# Supplementary Note: Sequence Changes in a Nanobody Against an Asp23/Gls24 Family Envelope Stress Response Protein from *Williamsia*

Target sequence: MSSDAEVADAVVAATTSVPGVTGLNSGRFGEVATYTAGRRIVGVRLQEFSGEVHIEVDLSRNVMDTADAVRAAAEKASGRTITVIVEDVTVADPPPGEIADHDAVVGTQDPPGLAAADGDR

Starting nanobody sequence: DVQLVESGGGLVQAGGSLGLSCAASGTIANANSAGWYRQAPGKQREMVATSLRGGITLYADSAKGRFTISRDNAKNTVYLQMNSLKPEDTAVYYCNYKDLDEDGKVRNYWGQGTQVTVSS

The predicted pose of the binder on its target:
Amino acid sequence: MSSDAEVADAVVAATTSVPGVTGLNSGRFGEVATYTAGRRIVGVRLQEFSGEVHIEVDLSRNVMDTADAVRAAAEKASGRTITVIVEDVTVADPPPGEIADHDAVVGTQDPPGLAAADGDR
Amino acid sequence: DVQLVESGGGLVQAGGSLGLSCAASGTIANANSAGWYRQAPGKQREMVATSLRGGITLYADSAKGRFTISRDNAKNTVYLQMNSLKPEDTAVYYCNYKDLDEDGKVRNYWGQGTQVTVSS
């Protein structure tokens, strides 16, 4: 069996991999955490067969879909029944490197019709 | 001060295979996850596969059974083997490492992206 610290780390990694999650949240009073040797793991509270994950989410995606995906991922990672609490929402900026017409350009050109030199890539 | 170097993209016929790799510089060994995301024109960036700390892997439904993520922590490198490629897999593929700051906010490290084009 994995320790609570190992389980909490797995839950954090699974939760943050879900698109739309911008962070973990320690609750209104900082009370939601798991403590390990030398670390405080924000936003995860574990019980023997259950746990809570408190998250912040991006408004650009459906909040309920994000929460459902987090629950599924956290349950897979922990083997426990997970309750997801959405504590805050954000309006996220696009990730760096996101380009609306990327398939039309190999590399960094903006104008249509200018081919990059072959082998430049 | 983390830099990511992606390689392996290109043009392939449907049914073919490609392997992607992403080498990270710096001390990213404590990352919570390392993975691959893709973005087709006009669509939001989506997760393809993620290798979590602790050895768990997550796959999008569209990738499951065809793609395999693996990780070499000694080389700070994450790989994506893509088999049985379909035209709908055409996208820019981005490698991504994530960790958390002390306040619990996600920090993302993204590569430049590598184009994968699957012709019919």
């Amino acid at each position: 069996m994995s320790s609570d610290a190992e389980v909490a780390d797995a839950v954090v990694a699974a939760t943050t991999s879900v698109p739309g999650v911008t962070g973990l949240n320690s609750g209104r009073f900082g009370e939601v955490a798991t403590y390990t040797a030398g670390r405080r793991i924000v936003g995860v509270r574990l019980q023997e067969f259950s746990g809570e994950v408190h998250i912040e989410v991006d408004l650009s995606r459906n909040v309920m879909d994000t929460a459902d995906a987090v629950r599924a991922a956290a349950e897979k990672a922990s083997g426990r029944t997970i309750t997801v609490i959405v504590e805050d929402v954000t309006v996220a900026d696009p990730p760096p490197g996101e380009i609306a017409d990327h398939d039309a350009v190999v590399g960094t050109q903006d104008p249509p019709g200018l081919a990059a030199a072959d082998g430049d890539r | 001060d983390v830099q990511l170097v992606e390689s392996g993209g290109g043009l392939v016929q449907a049914g073919g295979s490609l392997g992607l790799s992403c080498a990270a510089s710096g001390t990213i060994a404590n990352a919570n996850s390392a993975g691959w995301y893709r973005q087709a024109p006009g669509k939001q960036r989506e997760m393809v596969a993620t290798s979590l700390r602790g050895g768990i892997t997550l796959y999008a439904d569209s990738a499951k059974g065809r793609f395999t993520i693996s990780r070499d922590n000694a080389k700070n490198t994450v790989y994506l083997q893509m088999n049985s490629l379909k035209p709908e897999d055409t996208a820019v593929y981005y490698c991504n490492y994530k960790d958390l700051d002390e306040d619990g906010k996600v920090r993302n490290y993204w590569g430049q992206g590598t184009q994968v084009t699957v012709s019919s």

All structures and effects described here were computed from modelled interfaces, not measured by experiment. Residues are numbered sequentially along each chain.

## 1. N108Q

The first variant changes N108, near the end of CDR3 in the starting nanobody. This asparagine has no steady contact with the target. The change is expected to help, and N108Q is carried into the parent sequence. Q108 makes no steady target contact either. The modelled gain appears at another CDR3 residue, K98, whose side chain now hydrogen-bonds to the backbone of the target's T16 and S17. Glutamine keeps the amide of asparagine on a longer side chain, so any benefit is probably indirect, and the contacts do not show how it arises.

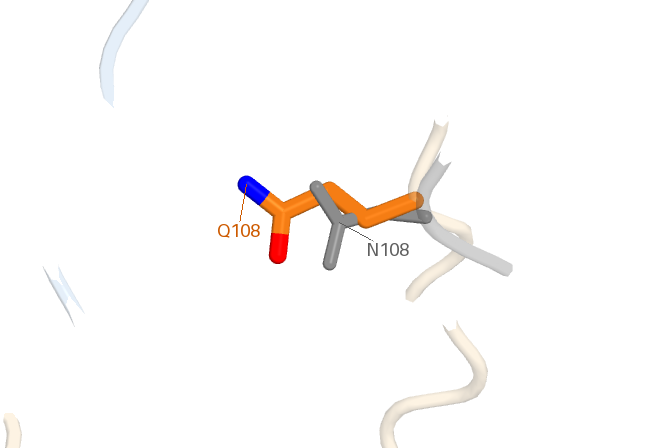
Close-up of N108Q, with the old side chain in gray and the new one in orange; no target residue, which would be blue, is close enough to be drawn. These views use one predicted model apiece and draw its polar contacts as dashes; the discussion ignores those that don't recur across predictions.

## 2. K98R

K98 sits early in CDR3, where its side chain hydrogen-bonds to the backbone of T16 and S17 on the target. The change to arginine keeps the positive charge but makes the side chain larger. It is computed to be unfavorable, so the parent sequence keeps K98. R98 still reaches the backbone of T16 and S17, adds that of V18, and packs against S17. Its contacts are therefore at least as many as lysine's, and they do not explain the poorer prediction.

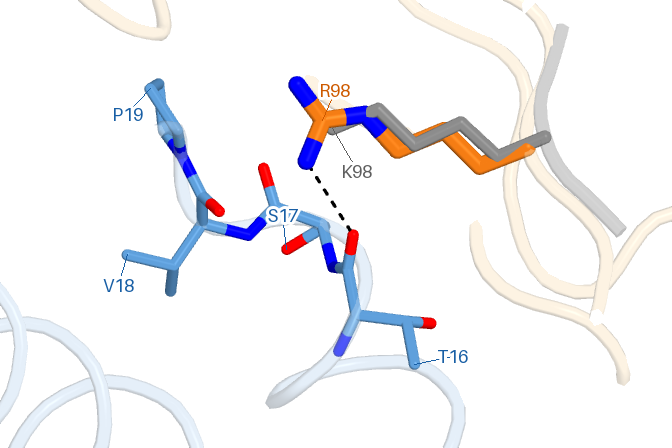
Close-up of K98R with target residues T16, S17, V18 and P19.

## 3. T57L and V106D

This variant makes two changes. T57, in CDR2, touches the target's K76 only lightly. V106, in CDR3, packs against T16 and T22 and pairs with T22 backbone to backbone. Together, the changes make a much poorer predicted binder, and neither is kept. The model does not place this variant confidently on the target, so its new contacts cannot be read. V106D probably contributes, since it puts a negative charge where an oily side chain had packed, but the pair does not separate its effect from that of T57L.

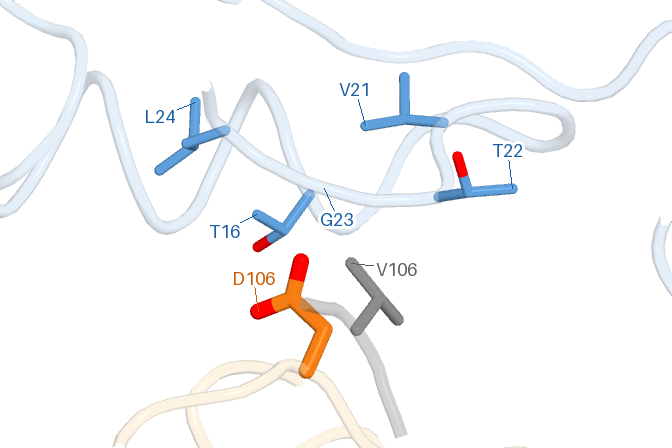
Close-up of V106D, with the variant laid onto the earlier design's pose, showing target residues T16, V21, T22, G23 and L24.

## 4. T57P

Here T57 is changed alone, from a threonine that lightly touches K76 to a proline. The variant is expected to be a weaker binder, and the parent sequence retains T57. P57 has no steady target contact, and its CDR2 neighbors suffer too: I56 no longer packs on the target's A77, nor L58 on K76. K98 now packs on T16 but loses its hydrogen bond to that residue's backbone. Proline is rigid, which may disturb the local shape of CDR2.

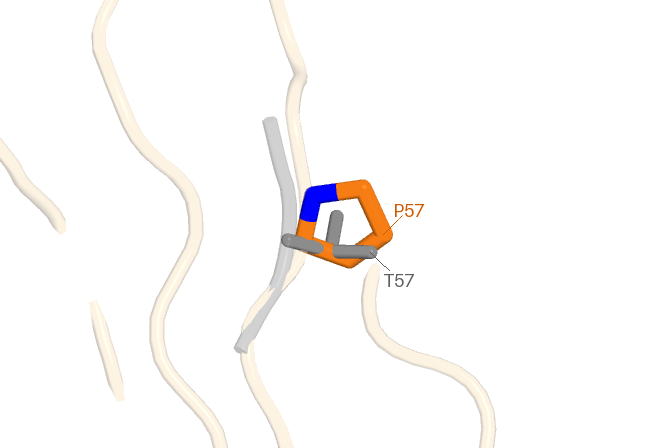
Close-up of T57P, with the old binder laid onto the new pose; no target residue is close enough to be drawn.

## 5. I56L and V106I

Both changes swap one oily side chain for another. I56, in CDR2, packs on the target's A77, while V106 packs on T16 and T22 and shares a backbone pairing with T22. The combination is computed to be unfavorable, and the parent sequence stays as it was. I106 keeps the backbone pairing and packs more widely, on T16, V21, T22 and G23, but L56 only grazes A10. The binder also shifts on the target. R45 loses its hydrogen bond to the backbone of P96, L58 its packing on K76, and K98 its hydrogen bond to the backbone of T16. The larger isoleucine may gain local contact at the expense of the wider fit, though the two changes cannot be judged separately.

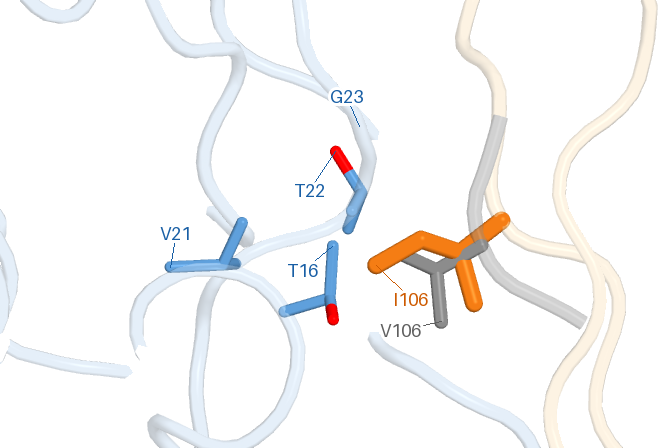
Close-up of V106I with target residues T16, V21, T22 and G23.

## 6. K105H

K105, in CDR3, forms a salt bridge with E56 of the target. Histidine takes its place in this variant, which is a poorer predicted binder than the parent sequence and is not adopted. H105 makes only slight contact with T22, G23 and E56, and K98 loses its hydrogen bond to the backbone of T16. Histidine is mostly uncharged at neutral pH, so it is likely a weaker partner for the acidic E56.

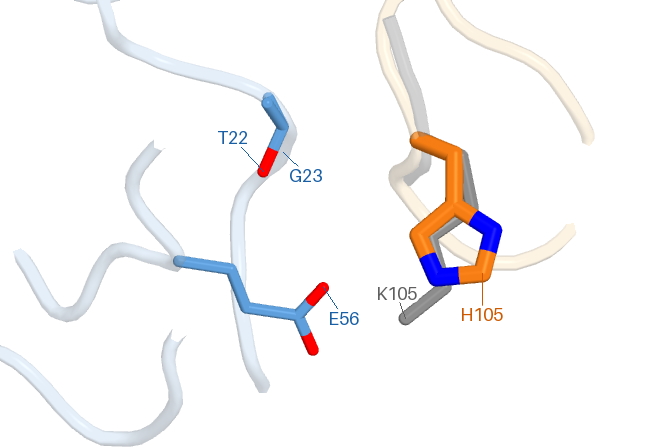
Close-up of K105H with target residues T22, G23 and E56.

## 7. L58A

L58 lies at the end of CDR2 and packs on the target's K76. Cutting it back to alanine is expected to hurt, and L58 remains in the parent sequence. A58 has no steady contact with the target, and the binder settles in a shifted pose. The likely reason is size: alanine is too small to replace leucine's packing against the long side chain of K76.

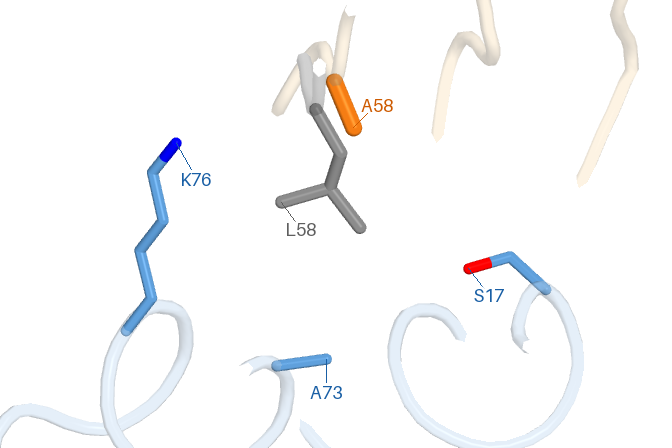
Close-up of L58A with target residues S17, A73 and K76.

## 8. I56L and K105R

I56L returns, this time paired with K105R. In the parent sequence, I56 packs on A77 and K105 holds its salt bridge with E56. This pair is computed to be favorable, and both changes join the parent sequence. L56 now packs on both K76 and A77. R105 gives up E56, and its side chain instead packs on G119 and hydrogen-bonds to that residue's backbone. The pose shifts, and R45 loses its hydrogen bond to the backbone of P96. Arginine's longer, still positively charged side chain may find a substitute for the lost salt bridge, but the share owed to each change is unknown.

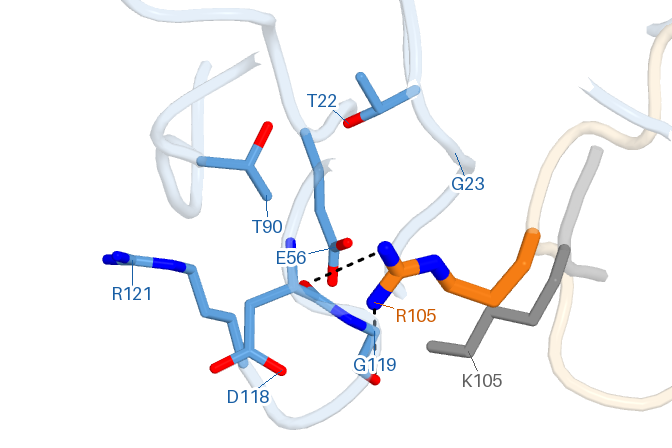
Close-up of K105R, with the old binder laid onto the new pose, showing target residues T22, G23, E56, T90, D118, G119 and R121.

## 9. L100T

In the middle of CDR3, L100 packs on the target's T16. The variant puts a smaller, more polar threonine there. It is a better predicted binder, and T100 enters the parent sequence. T100 still packs on T16, while the shifted pose brings Q39 against E98 and V106 against V21. A compact, partly polar side chain may suit the threonine it faces better than leucine does.

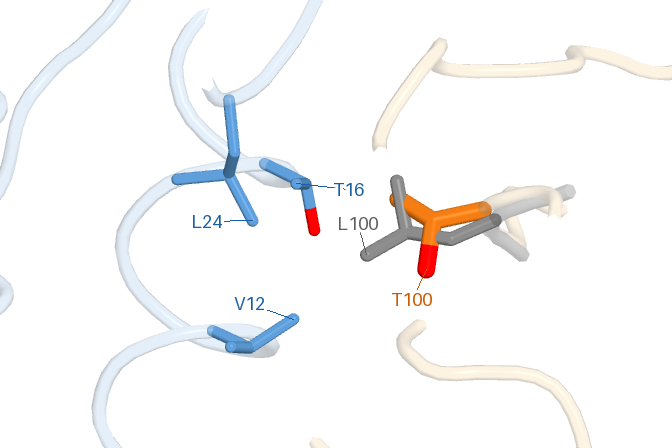
Close-up of L100T with target residues V12, T16 and L24.

## 10. L56Y and G104N

Two changes are made to the updated parent sequence. L56 packs on K76 and A77, and G104, in CDR3, pairs backbone to backbone with the target's L24. The variant is expected to be a much weaker binder, and both changes are dropped. N104 keeps the pairing and adds packing on L24 and V42, but Y56 touches K76 only lightly. Elsewhere, Q39 no longer packs on E98 or T100 on T16, and K98 loses its hydrogen bond to the backbone of T16. Both new side chains are bulkier, which may force the shift in pose, but the result cannot be assigned to either one.

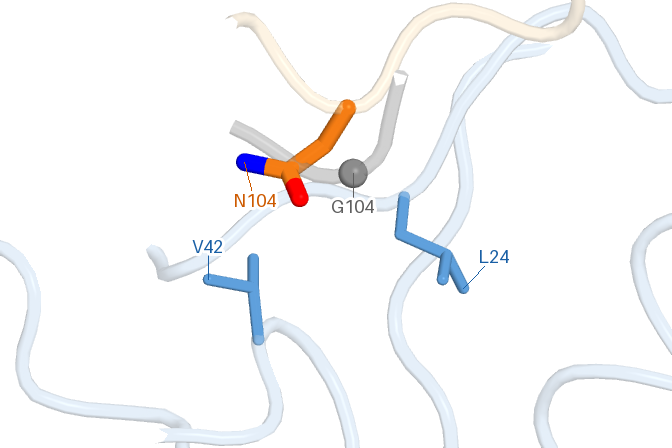
Close-up of G104N with target residues L24 and V42.

## 11. L52Y

L52, in CDR2, packs on A13 and A14, two small residues on a helix of the target. Replacing it with tyrosine is computed to be strongly unfavorable, so the parent sequence keeps L52. The model has no trusted placement for this variant, and its contacts are left unread. Tyrosine is larger and carries a polar hydroxyl, so it may not fit where leucine lies against the alanines.

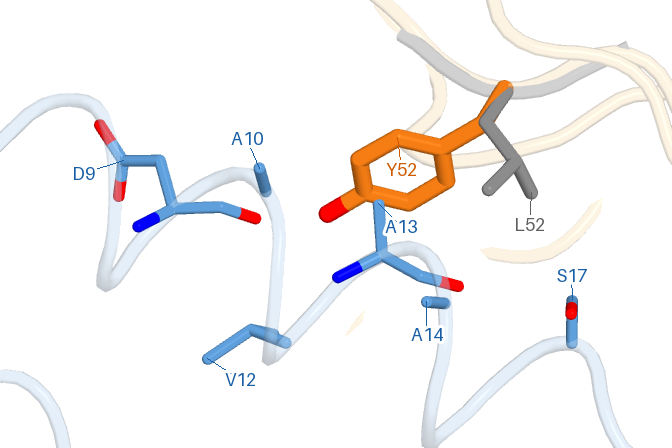
Close-up of L52Y, with the variant laid onto the earlier design's pose, showing target residues D9, A10, V12, A13, A14 and S17.

## 12. N32M

N32, in CDR1, packs on the target's A13. Its change to methionine is expected to hurt badly, and N32 stays. M32 packs on both V12 and A13, so contact at this position grows. CDR3 pays for it in a shifted pose: K98 loses its hydrogen bond to the backbone of S17, T100 its packing on T16, and V106 its packing on V21. The longer methionine may push the binder away from its earlier fit.

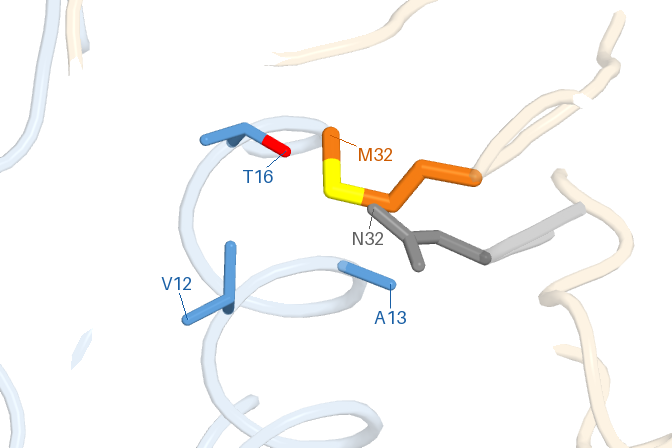
Close-up of N32M with target residues V12, A13 and T16.

## 13. E102F

E102, in CDR3, makes only slight contact with the target's V42. The change swaps its negative charge for a large aromatic ring. No real difference in binding is predicted, and the parent sequence is left unchanged. F102 touches V42 just as lightly, which suggests that this position lies at the margin of the interface.

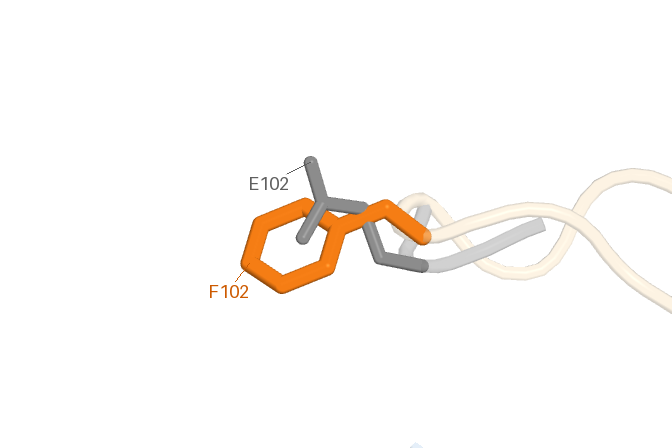
Close-up of E102F; no target residue is close enough to be drawn.

## 14. R53K and L58F

Both changes fall in CDR2. R53 lightly touches D9 and A13 of the target, and L58 packs on K76. The double variant is expected to be a stronger binder, and both changes are carried forward. K53 has no steady target contact, whereas F58 packs on A73 as well as K76. The larger aromatic ring probably fills more of this surface, although R53K was not tested apart from it.

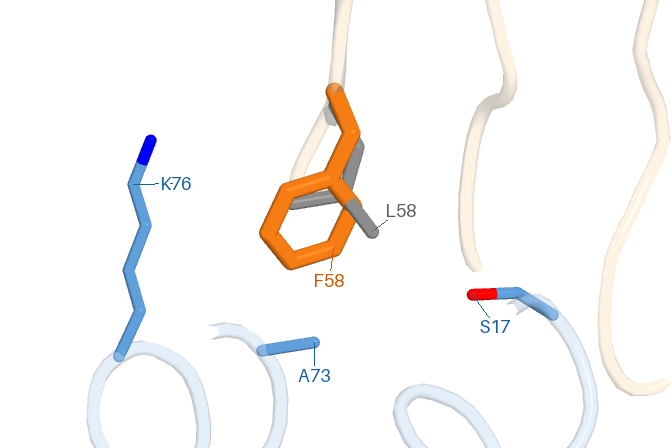
Close-up of L58F with target residues S17, A73 and K76.

## 15. K98N

K98 is changed again, now to asparagine, which is shorter and uncharged. In the parent sequence, its side chain hydrogen-bonds to the backbone of T16 and S17. The variant is a much poorer predicted binder, and K98 is kept. N98 holds on to the backbone of T16 but loses that of S17. The pose shifts, T100 no longer packs on T16, and V106 leaves V21. Asparagine is probably too short to make both of lysine's hydrogen bonds.

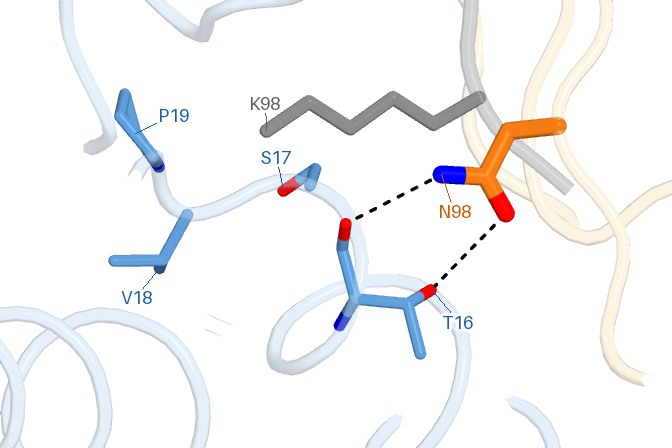
Close-up of K98N with target residues T16, S17, V18 and P19.

## The final design

The best design carries N108Q, I56L, K105R, L100T, R53K and L58F, and is predicted to bind far better than the starting nanobody.

Final nanobody sequence: DVQLVESGGGLVQAGGSLGLSCAASGTIANANSAGWYRQAPGKQREMVATSLKGGLTFYADSAKGRFTISRDNAKNTVYLQMNSLKPEDTAVYYCNYKDTDEDGRVRQYWGQGTQVTVSS

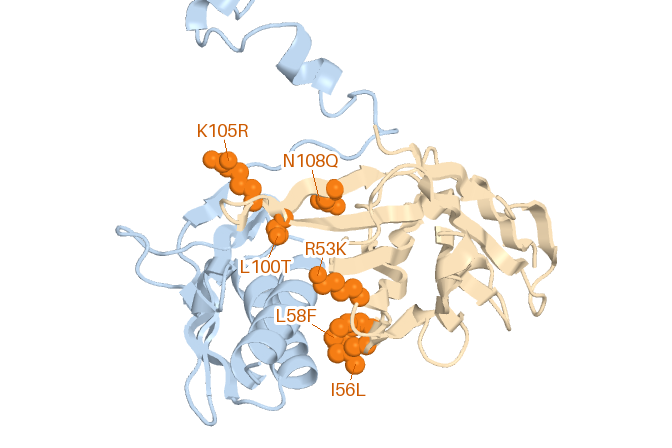
The whole final complex, with the target in pale blue, the binder in pale orange, and the side chains that differ from the start as orange spheres.

## What this target wants from a binder

The predictions favor a CDR2 that lays oily side chains along the target's helices. Leucine at position 52 suits the small A13 and A14, and tyrosine there is strongly disfavored. Position 58 needs bulk against A73 and K76: alanine is too small, while phenylalanine appears in a favorable pair. Leucine at position 56 does well in one pair and poorly in another, so its value depends on its surroundings. Proline at position 57 is best avoided.

In CDR3, lysine is the best choice tried at position 98, where it reaches the backbone of T16 and S17. Threonine suits position 100, beside T16. Position 106 packs among T16, V21 and T22, and valine remains the safest choice, although its alternatives were tried only in pairs. At position 105, the predictions favor a full positive charge over histidine, with arginine's benefit seen only alongside I56L. G104 supplies a backbone pairing with L24, and its one replacement came in a poor pair.

In CDR1, a modest polar asparagine at position 32 is preferred to methionine. The broader caution is that added contact at one position does not ensure a better predicted binder, because a shift in pose can cost contacts elsewhere.